Target, a bacterial RNA polymerase sigma factor: MVAIVDPDEDLVRRVGQGDPAAAQTLVSRKLPRILSLAQRMLGDAVEAEDVAQETMLKAWRQAPRWTPGKARFDTWLHRVALNLCYDRLRRRREIPTDTPPDRPDEGPAPDRGLLAAETGVRVTAALKRLPDRQREAIVLCHYQELSNIDAAALMEISVEALESLLSRGRRALRLALSDIGPGSIRGDGR

Starting minibinder: MSEEFYKMMARYVEKFREAGMSDEEIEEEKEFFSRIIKTAKSEEEFKQILTFLAIILDKKLKLRR

Predicted complex (target, then binder):
């Protein structure tokens, strides 16, 4: 039997024992990653913060009960975060809306920060247009850097299905982001 | 159940308001943490939850910059 190597095993054990320094390390290590996952899934910074903080609380409560050796803690953490994301996405579909916000949500935008913020806004918009499962596959494999095997297990699909989702999602993103260029801002006529 | 929780939240409310959080967002955070505090099963767990909530709030403030 091949033992599961879990880089978080010692950290989670110490958190479960009530070690405040371990709890701080857990939050410092995981909150930014989970926030990034939620932001890319939801495209809404406020909702992403709520998902990330709820995920951290669930992790902290689970730590005393965590059983090493069966699964990596990080895999469980991603599943918790994704479940919370899908709860939010389902609620959006139940709320009638025919008008998106008139602008992307950006903080103050100095001229130089505008270029960087616009690229991030374009990627977020492109991710939002993907079907949910294609977006999830991209987020897990590209941004969270999970292996295809681990991502497929987390998504409860075959590796072949995951590879198909990735292929379609990457193609859609490539097409959407290749249209950022000057060709869409020609202004030759009305 | 108490005075510790309310003092902690009052301190963080000021910090979040300075960081640009709206009054509506602040009330949602207060409600969220109030619900979590009510799940404490003992005085010891209550204090542990307060400590962990402070860790989360500190990190969130750093991330909002």
């Amino acid at each position: 039997m091949v033992a599961i190597v879990d880089p978080d095993e010692d950290l989670v054990r110490r958190v479960g024992q009530g070690d405040p320094a371990a709890a701080q390390t857990l939050v410092s290590r995981k909150l930014p990653r989970i926030l990034s996952l939620a932001q890319r899934m939801l495209g809404d910074a406020v909702e992403a913060e709520d998902v990330a903080q709820e995920t951290m609380l669930k992790a902290w409560r689970q730590a005393p009960r965590w059983t090493p050796g069966k699964a990596r803690f990080d895999t469980w953490l991603h599943r918790v975060a994704l479940n919370l994301c899908y709860d939010r996405l389902r609620r959006r579909r139940e709320i009638p809306t025919d008008t998106p916000p008139d602008r992307p949500d950006e903080g103050p935008a100095p001229d130089r920060g505008l270029l960087a913020a616009e690229t991030g806004v374009r990627v977020t918009a492109a991710l939002k247009r993907l079907p949910d499962r294609q977006r999830e596959a991209i987020v897990l494999c590209h941004y969270q850097e999970l292996s295809n095997i681990d991502a497929a297990a987390l998504m409860e699909i075959s590796v072949e299905a995951l590879e198909s989702l990735l292929s379609r999602g990457r193609r859609a993103l490539r097409l959407a982001l290749s249209d950022i260029g000057p060709g869409s801002i020609r202004g030759d006529g009305r | 159940m108490s005075e510790e929780f309310y003092k902690m939240m009052a301190r963080y409310v000021e910090k979040f308001r300075e960081a640009g959080m709206s009054d509506e967002e602040i009330e949602e955070e207060k409600e969220f943490f109030s619900r979590i505090i009510k799940t404490a099963k003992s005085e010891e767990e209550f204090k542990q939850i307060l400590t962990f909530l402070a860790i989360i709030l500190d990190k969130k403030l750093k991330l909002r910059r």

All structures and effects on binding described here are computer predictions, not measurements.

## Mutant 1

Q: What does p.Glu28Arg do in the binder's second helix?

A: It is expected to help, and is carried forward. Glu28 sits near the target's Asp50, also negative, whereas arginine rests against target Val46. Relief of charge repulsion probably explains the gain.

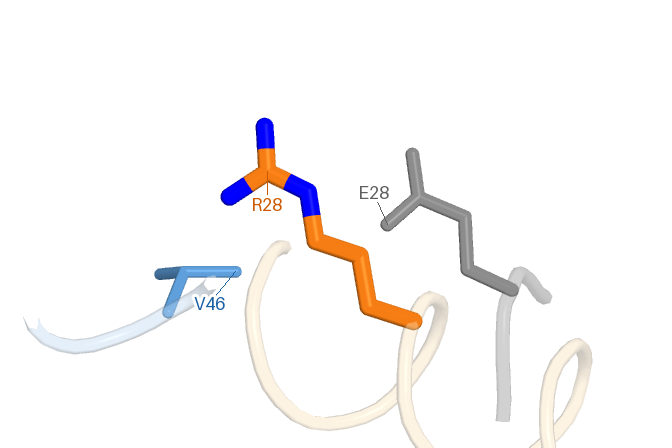
Substitution p.Glu28Arg beside target Val46, with the old side chain gray, the new one orange and target residues blue. Each close-up shows one of several predicted models, with close polar atoms joined by dashes; only those that persist from model to model count as bonds in the text.

## Mutant 2

Q: How does p.Ile36Val/p.Lys60Ile, spanning the second and third helices, fare?

A: It ranks higher and becomes the best design so far. Valine keeps isoleucine's contact with target Leu57. Ile60 gives up lysine's salt bridge to target Glu49 and hydrogen bond to Gln53, and leans against Glu49 instead. Those polar bonds appear dispensable, though neither substitution can be credited separately.

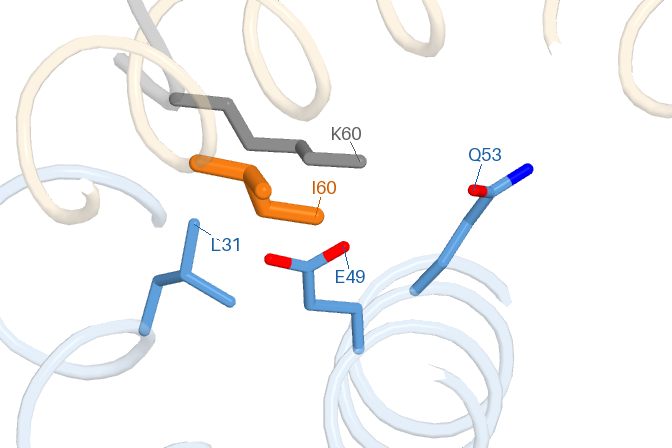
Substitution p.Lys60Ile with target Leu31, Glu49 and Gln53.

## Mutant 3

Q: What follows from p.Lys59Glu/p.Leu63Val in the third helix?

A: The pair is predicted to diminish binding sharply and is dropped. Glu59 hydrogen-bonds to target Ser28 but loses lysine's contact with Pro32. Val63 still meets target Pro32 and Leu35, though it may cover this nonpolar patch less well than the longer leucine.

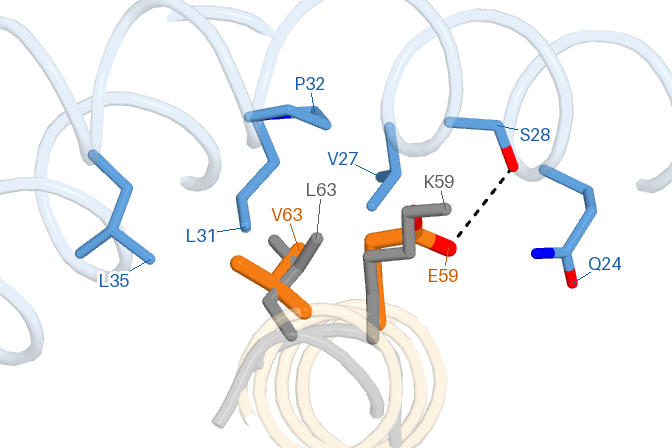
Substitutions p.Lys59Glu/p.Leu63Val with target Val27, Ser28, Leu31, Pro32 and Leu35.

## Mutant 4

Q: What is the effect of p.Glu29Ala/p.Ile56Pro, one in each contacting helix?

A: This mutant ranks far lower and is discarded. Glu29 had hydrogen-bonded to target Gln53, and Ile56 had touched Gln53 and Met56. No reliable bound arrangement emerges, so the new contacts are unknown. Proline may disrupt the third helix.

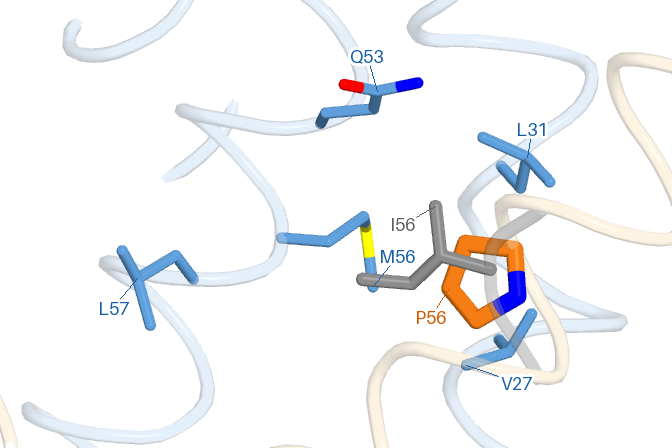
Substitution p.Ile56Pro with target Gln53, Met56 and Leu57.

## Mutant 5

Q: How does the binder respond to p.Val36Gln/p.Ile55Trp?

A: The combination is expected to hurt and is not kept. Gln36 still meets target Leu57, and Trp55 still meets Gln24 and Val27, so the contacts explain little. A polar amide may suit Leu57 poorly, or tryptophan may be too bulky.

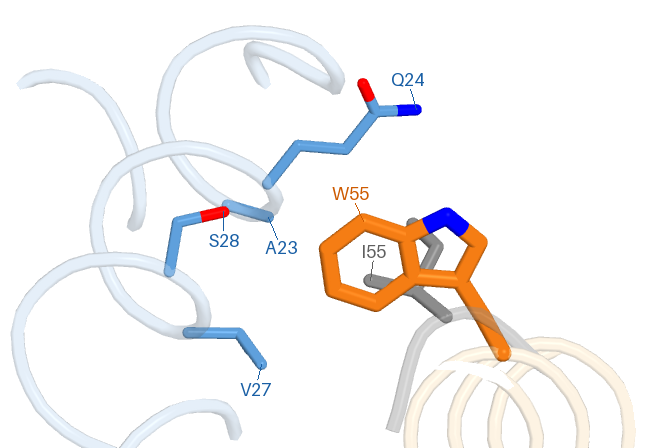
Substitution p.Ile55Trp with target Gln24 and Val27.

## Mutant 6

Q: What about p.Lys59Trp/p.Arg64His, toward the binder's C-terminus?

A: It ranks much lower, leaving the best design so far unchanged. Trp59 retains lysine's contacts and adds a hydrogen bond to target Ser28. Mostly neutral histidine reduces Arg64's salt bridge with target Glu49 to a hydrogen bond, a plausible cost.

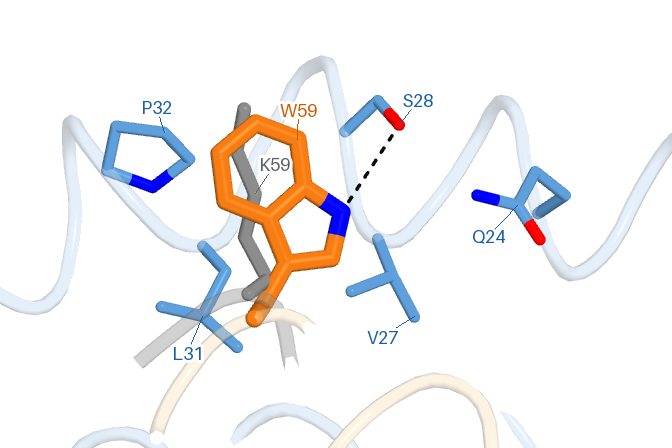
Substitution p.Lys59Trp with target Val27, Ser28, Leu31 and Pro32.

## Mutant 7

Q: Where does p.Phe52Trp/p.Lys59Pro, in the third helix, rank?

A: Far lower, so it is set aside. Trp52 keeps phenylalanine's nonpolar neighbours and adds a hydrogen bond to the backbone of target Met56. Pro59 retains target Leu31 but loses Val27 and Pro32. A distorted helix is a likely cause, though tryptophan's bulk could contribute.

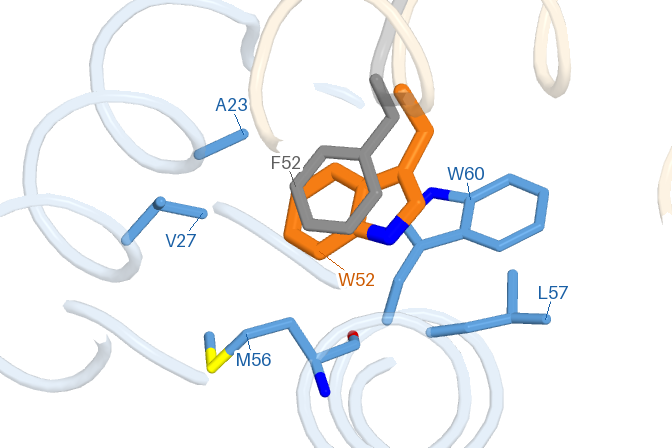
Substitution p.Phe52Trp with target Ala23, Val27, Met56, Leu57 and Trp60.

## Mutant 8

Q: What does p.Leu53His do in the same helix?

A: It is predicted to diminish binding and is dropped. The binder trades a hydrophobic contact with target Leu57 for a hydrogen bond to target Gln53. That bond apparently does not repay placing a polar ring where leucine was.

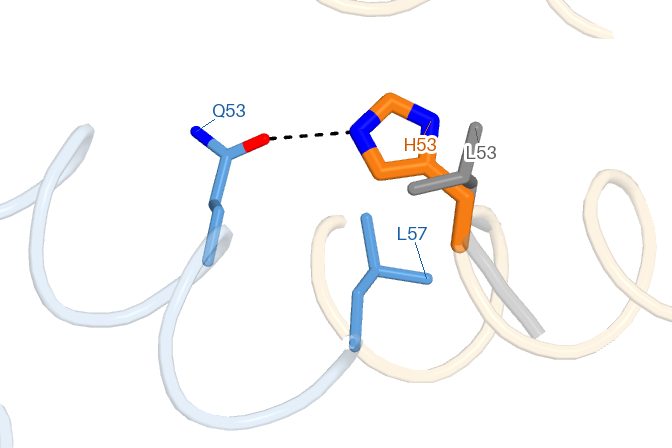
Substitution p.Leu53His with target Gln53 and Leu57.

## Mutant 9

Q: What happens with p.Arg64Met alone?

A: It is expected to hurt considerably and is not kept. Arginine's salt bridge to target Glu49 disappears, and uncharged methionine finds no lasting partner. This single substitution points to the value of positive charge here.

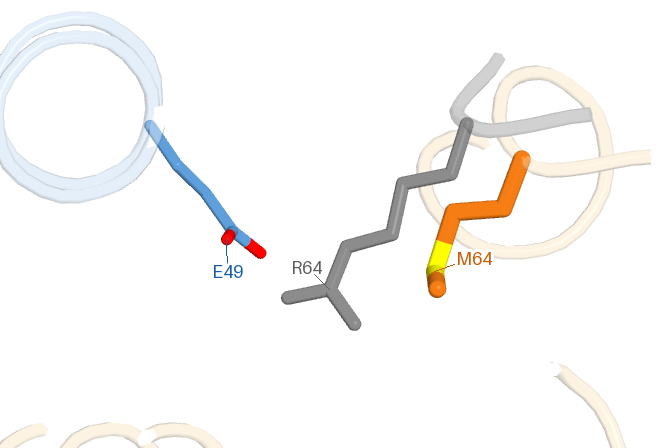
Substitution p.Arg64Met with target Glu49.

## Mutant 10

Q: How does p.Glu29Lys/p.Leu57Phe, in the second and third helices, compare?

A: It is predicted to boost binding and becomes the best design so far. Lys29 removes a negative charge near target Asp50, forms a salt bridge with Glu49 and preserves the hydrogen bond to Gln53. Binder residue 57 only grazes target Gln53 either way. Charge matching is the likelier explanation, but neither substitution is tested alone.

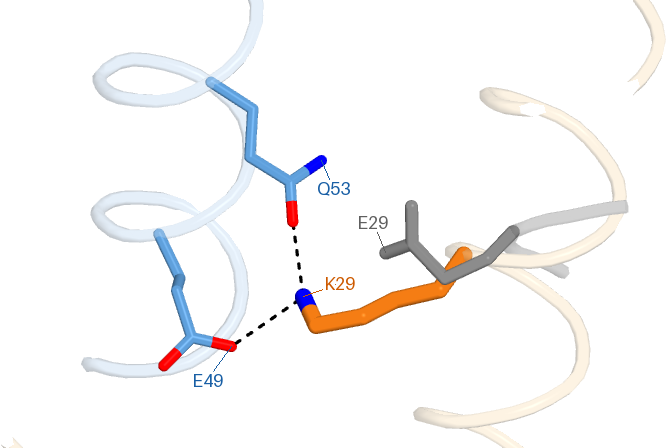
Substitution p.Glu29Lys with target Glu49 and Gln53.

## Mutant 11

Q: What comes of p.Phe32Tyr/p.Arg64Ile?

A: The mutant ranks far lower and is discarded. In the second helix, Tyr32 keeps only target Glu54, losing Gln53 and Leu57. Ile64 merely brushes target Glu49. The missing salt bridge again fits the outcome, although tyrosine may share responsibility.

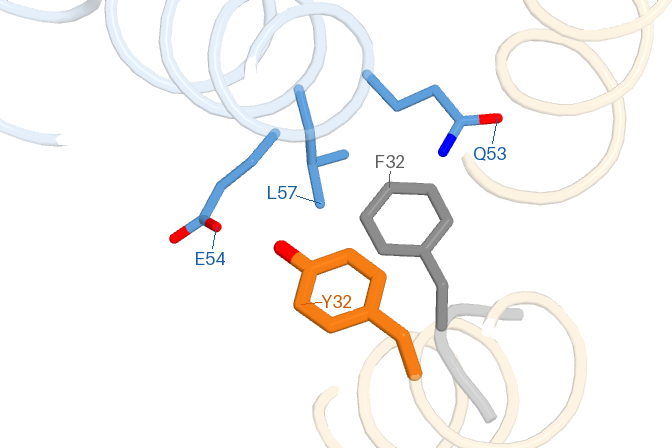
Substitution p.Phe32Tyr with target Gln53, Glu54 and Leu57.

## Mutant 12

Q: What does p.Glu45Asp/p.Phe52Tyr do in the third helix?

A: Predicted binding is about the same, and the pair is not adopted. Asp45 maintains the salt bridge to target Arg61. Tyr52 keeps phenylalanine's contacts and adds a hydrogen bond to the backbone of target Met56. Preserving the charge and the ring seems sufficient.

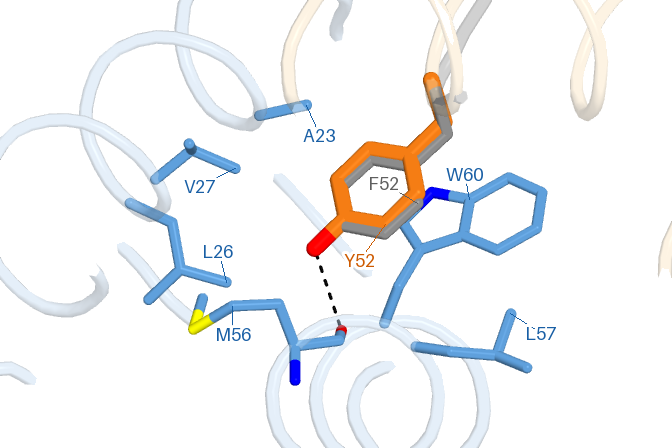
Substitution p.Phe52Tyr with target Ala23, Val27, Met56 and Trp60.

## Mutant 13

Q: How does p.Gln48Ile/p.Lys59Ala, also in the third helix, fare?

A: It ranks about level, so the best design so far stands. Ile48 lies against target Trp60, as glutamine did. Ala59 only skims target Val27 and Leu31, suggesting that lysine's broader contacts add little, unless isoleucine compensates.

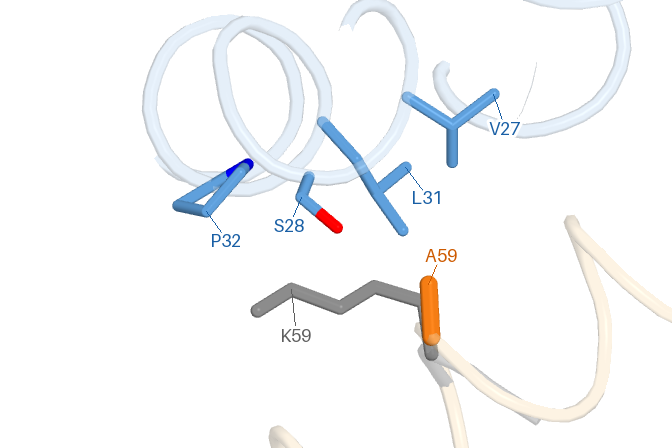
Substitution p.Lys59Ala with target Val27, Ser28, Leu31 and Pro32.

## Mutant 14

Q: What does p.Lys59Glu do by itself?

A: It is expected to make little difference and is not kept. Glutamate again loses target Pro32 and hydrogen-bonds to Ser28. This casts suspicion on p.Leu63Val in mutant 3, although the surrounding design has since changed.

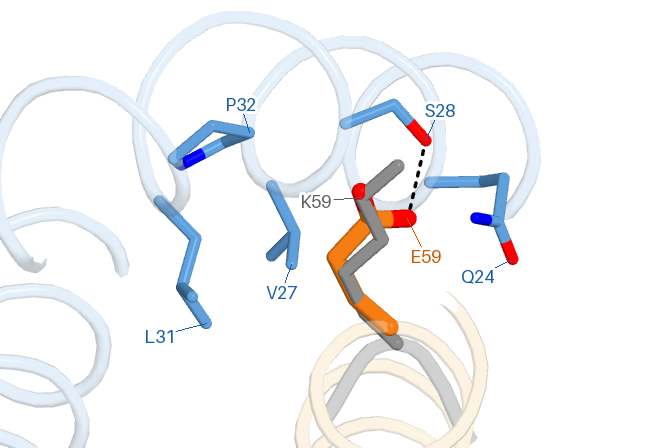
Substitution p.Lys59Glu with target Val27, Ser28, Leu31 and Pro32.

## Mutant 15

Q: What is the result of p.Glu45Pro/p.Ile55Leu?

A: The ranking hardly moves, and neither substitution is retained. Pro45 loses the salt bridge to target Arg61, but binder Glu44 takes it over. Proline may be tolerated because it sits near the third helix's start. Leu55 keeps target Ala23 and Gln24 while losing Val27.

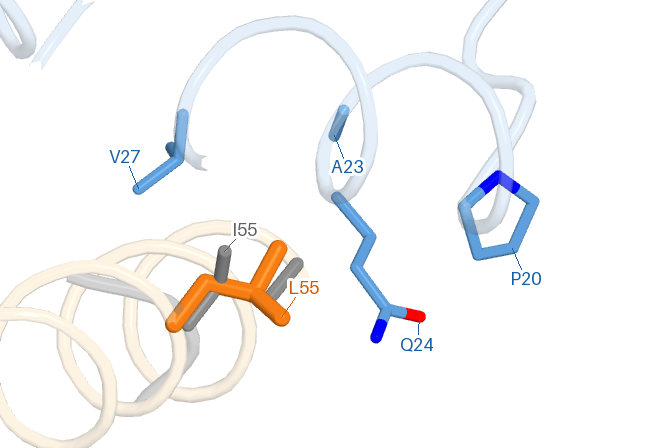
Substitution p.Ile55Leu with target Ala23, Gln24 and Val27.

## Mutant 16

Q: What does p.Met21Lys/p.Phe32Thr, in a loop and the second helix, do?

A: It is predicted to diminish binding and is dropped. Lys21 forms a salt bridge with target Glu49, which methionine scarcely reached, but binder Arg64 loses its own. Small Thr32 gives up phenylalanine's contacts with target Gln53, Glu54 and Leu57. Either loss could matter.

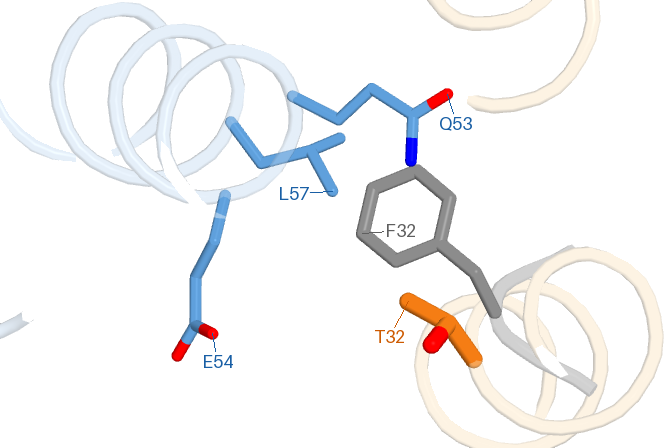
Substitution p.Phe32Thr with target Gln53, Glu54 and Leu57.

## What the predictions favor

The best design overall is mutant 10, which ranks far higher than the start and carries p.Glu28Arg/p.Glu29Lys/p.Ile36Val/p.Leu57Phe/p.Lys60Ile.

Final sequence: MSEEFYKMMARYVEKFREAGMSDEEIERKKEFFSRVIKTAKSEEEFKQILTFLAIIFDKILKLRR

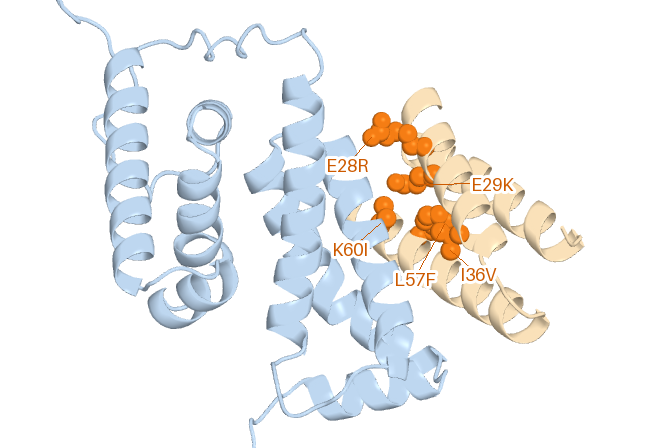
The whole final complex, with the target pale blue, the binder pale orange and side chains that differ from the start as orange spheres.

The predictions favor positive charge facing the target's acidic patch. In the final model, binder Arg28 pairs with Asp50, Arg35 with Glu54, and both Lys29 and Arg64 with Glu49. Every mutant replacing Arg64 ranks far lower. Target Arg61 is met by an acidic residue at binder position 45 or 44.

The nonpolar interface favors phenylalanine at binder position 32 and phenylalanine or tyrosine at 52, against target Ala23, Val27, Met56 and Trp60. Aliphatic side chains suit binder positions 36, 53, 55, 56, 60 and 63, though most are tested only in pairs. Position 59 accepts glutamate or alanine.

The predictions argue against an acid at binder position 28 and probably 29, losing the charge at 64, proline within the body of the third helix, and trading hydrophobic contact for a hydrogen bond at 53.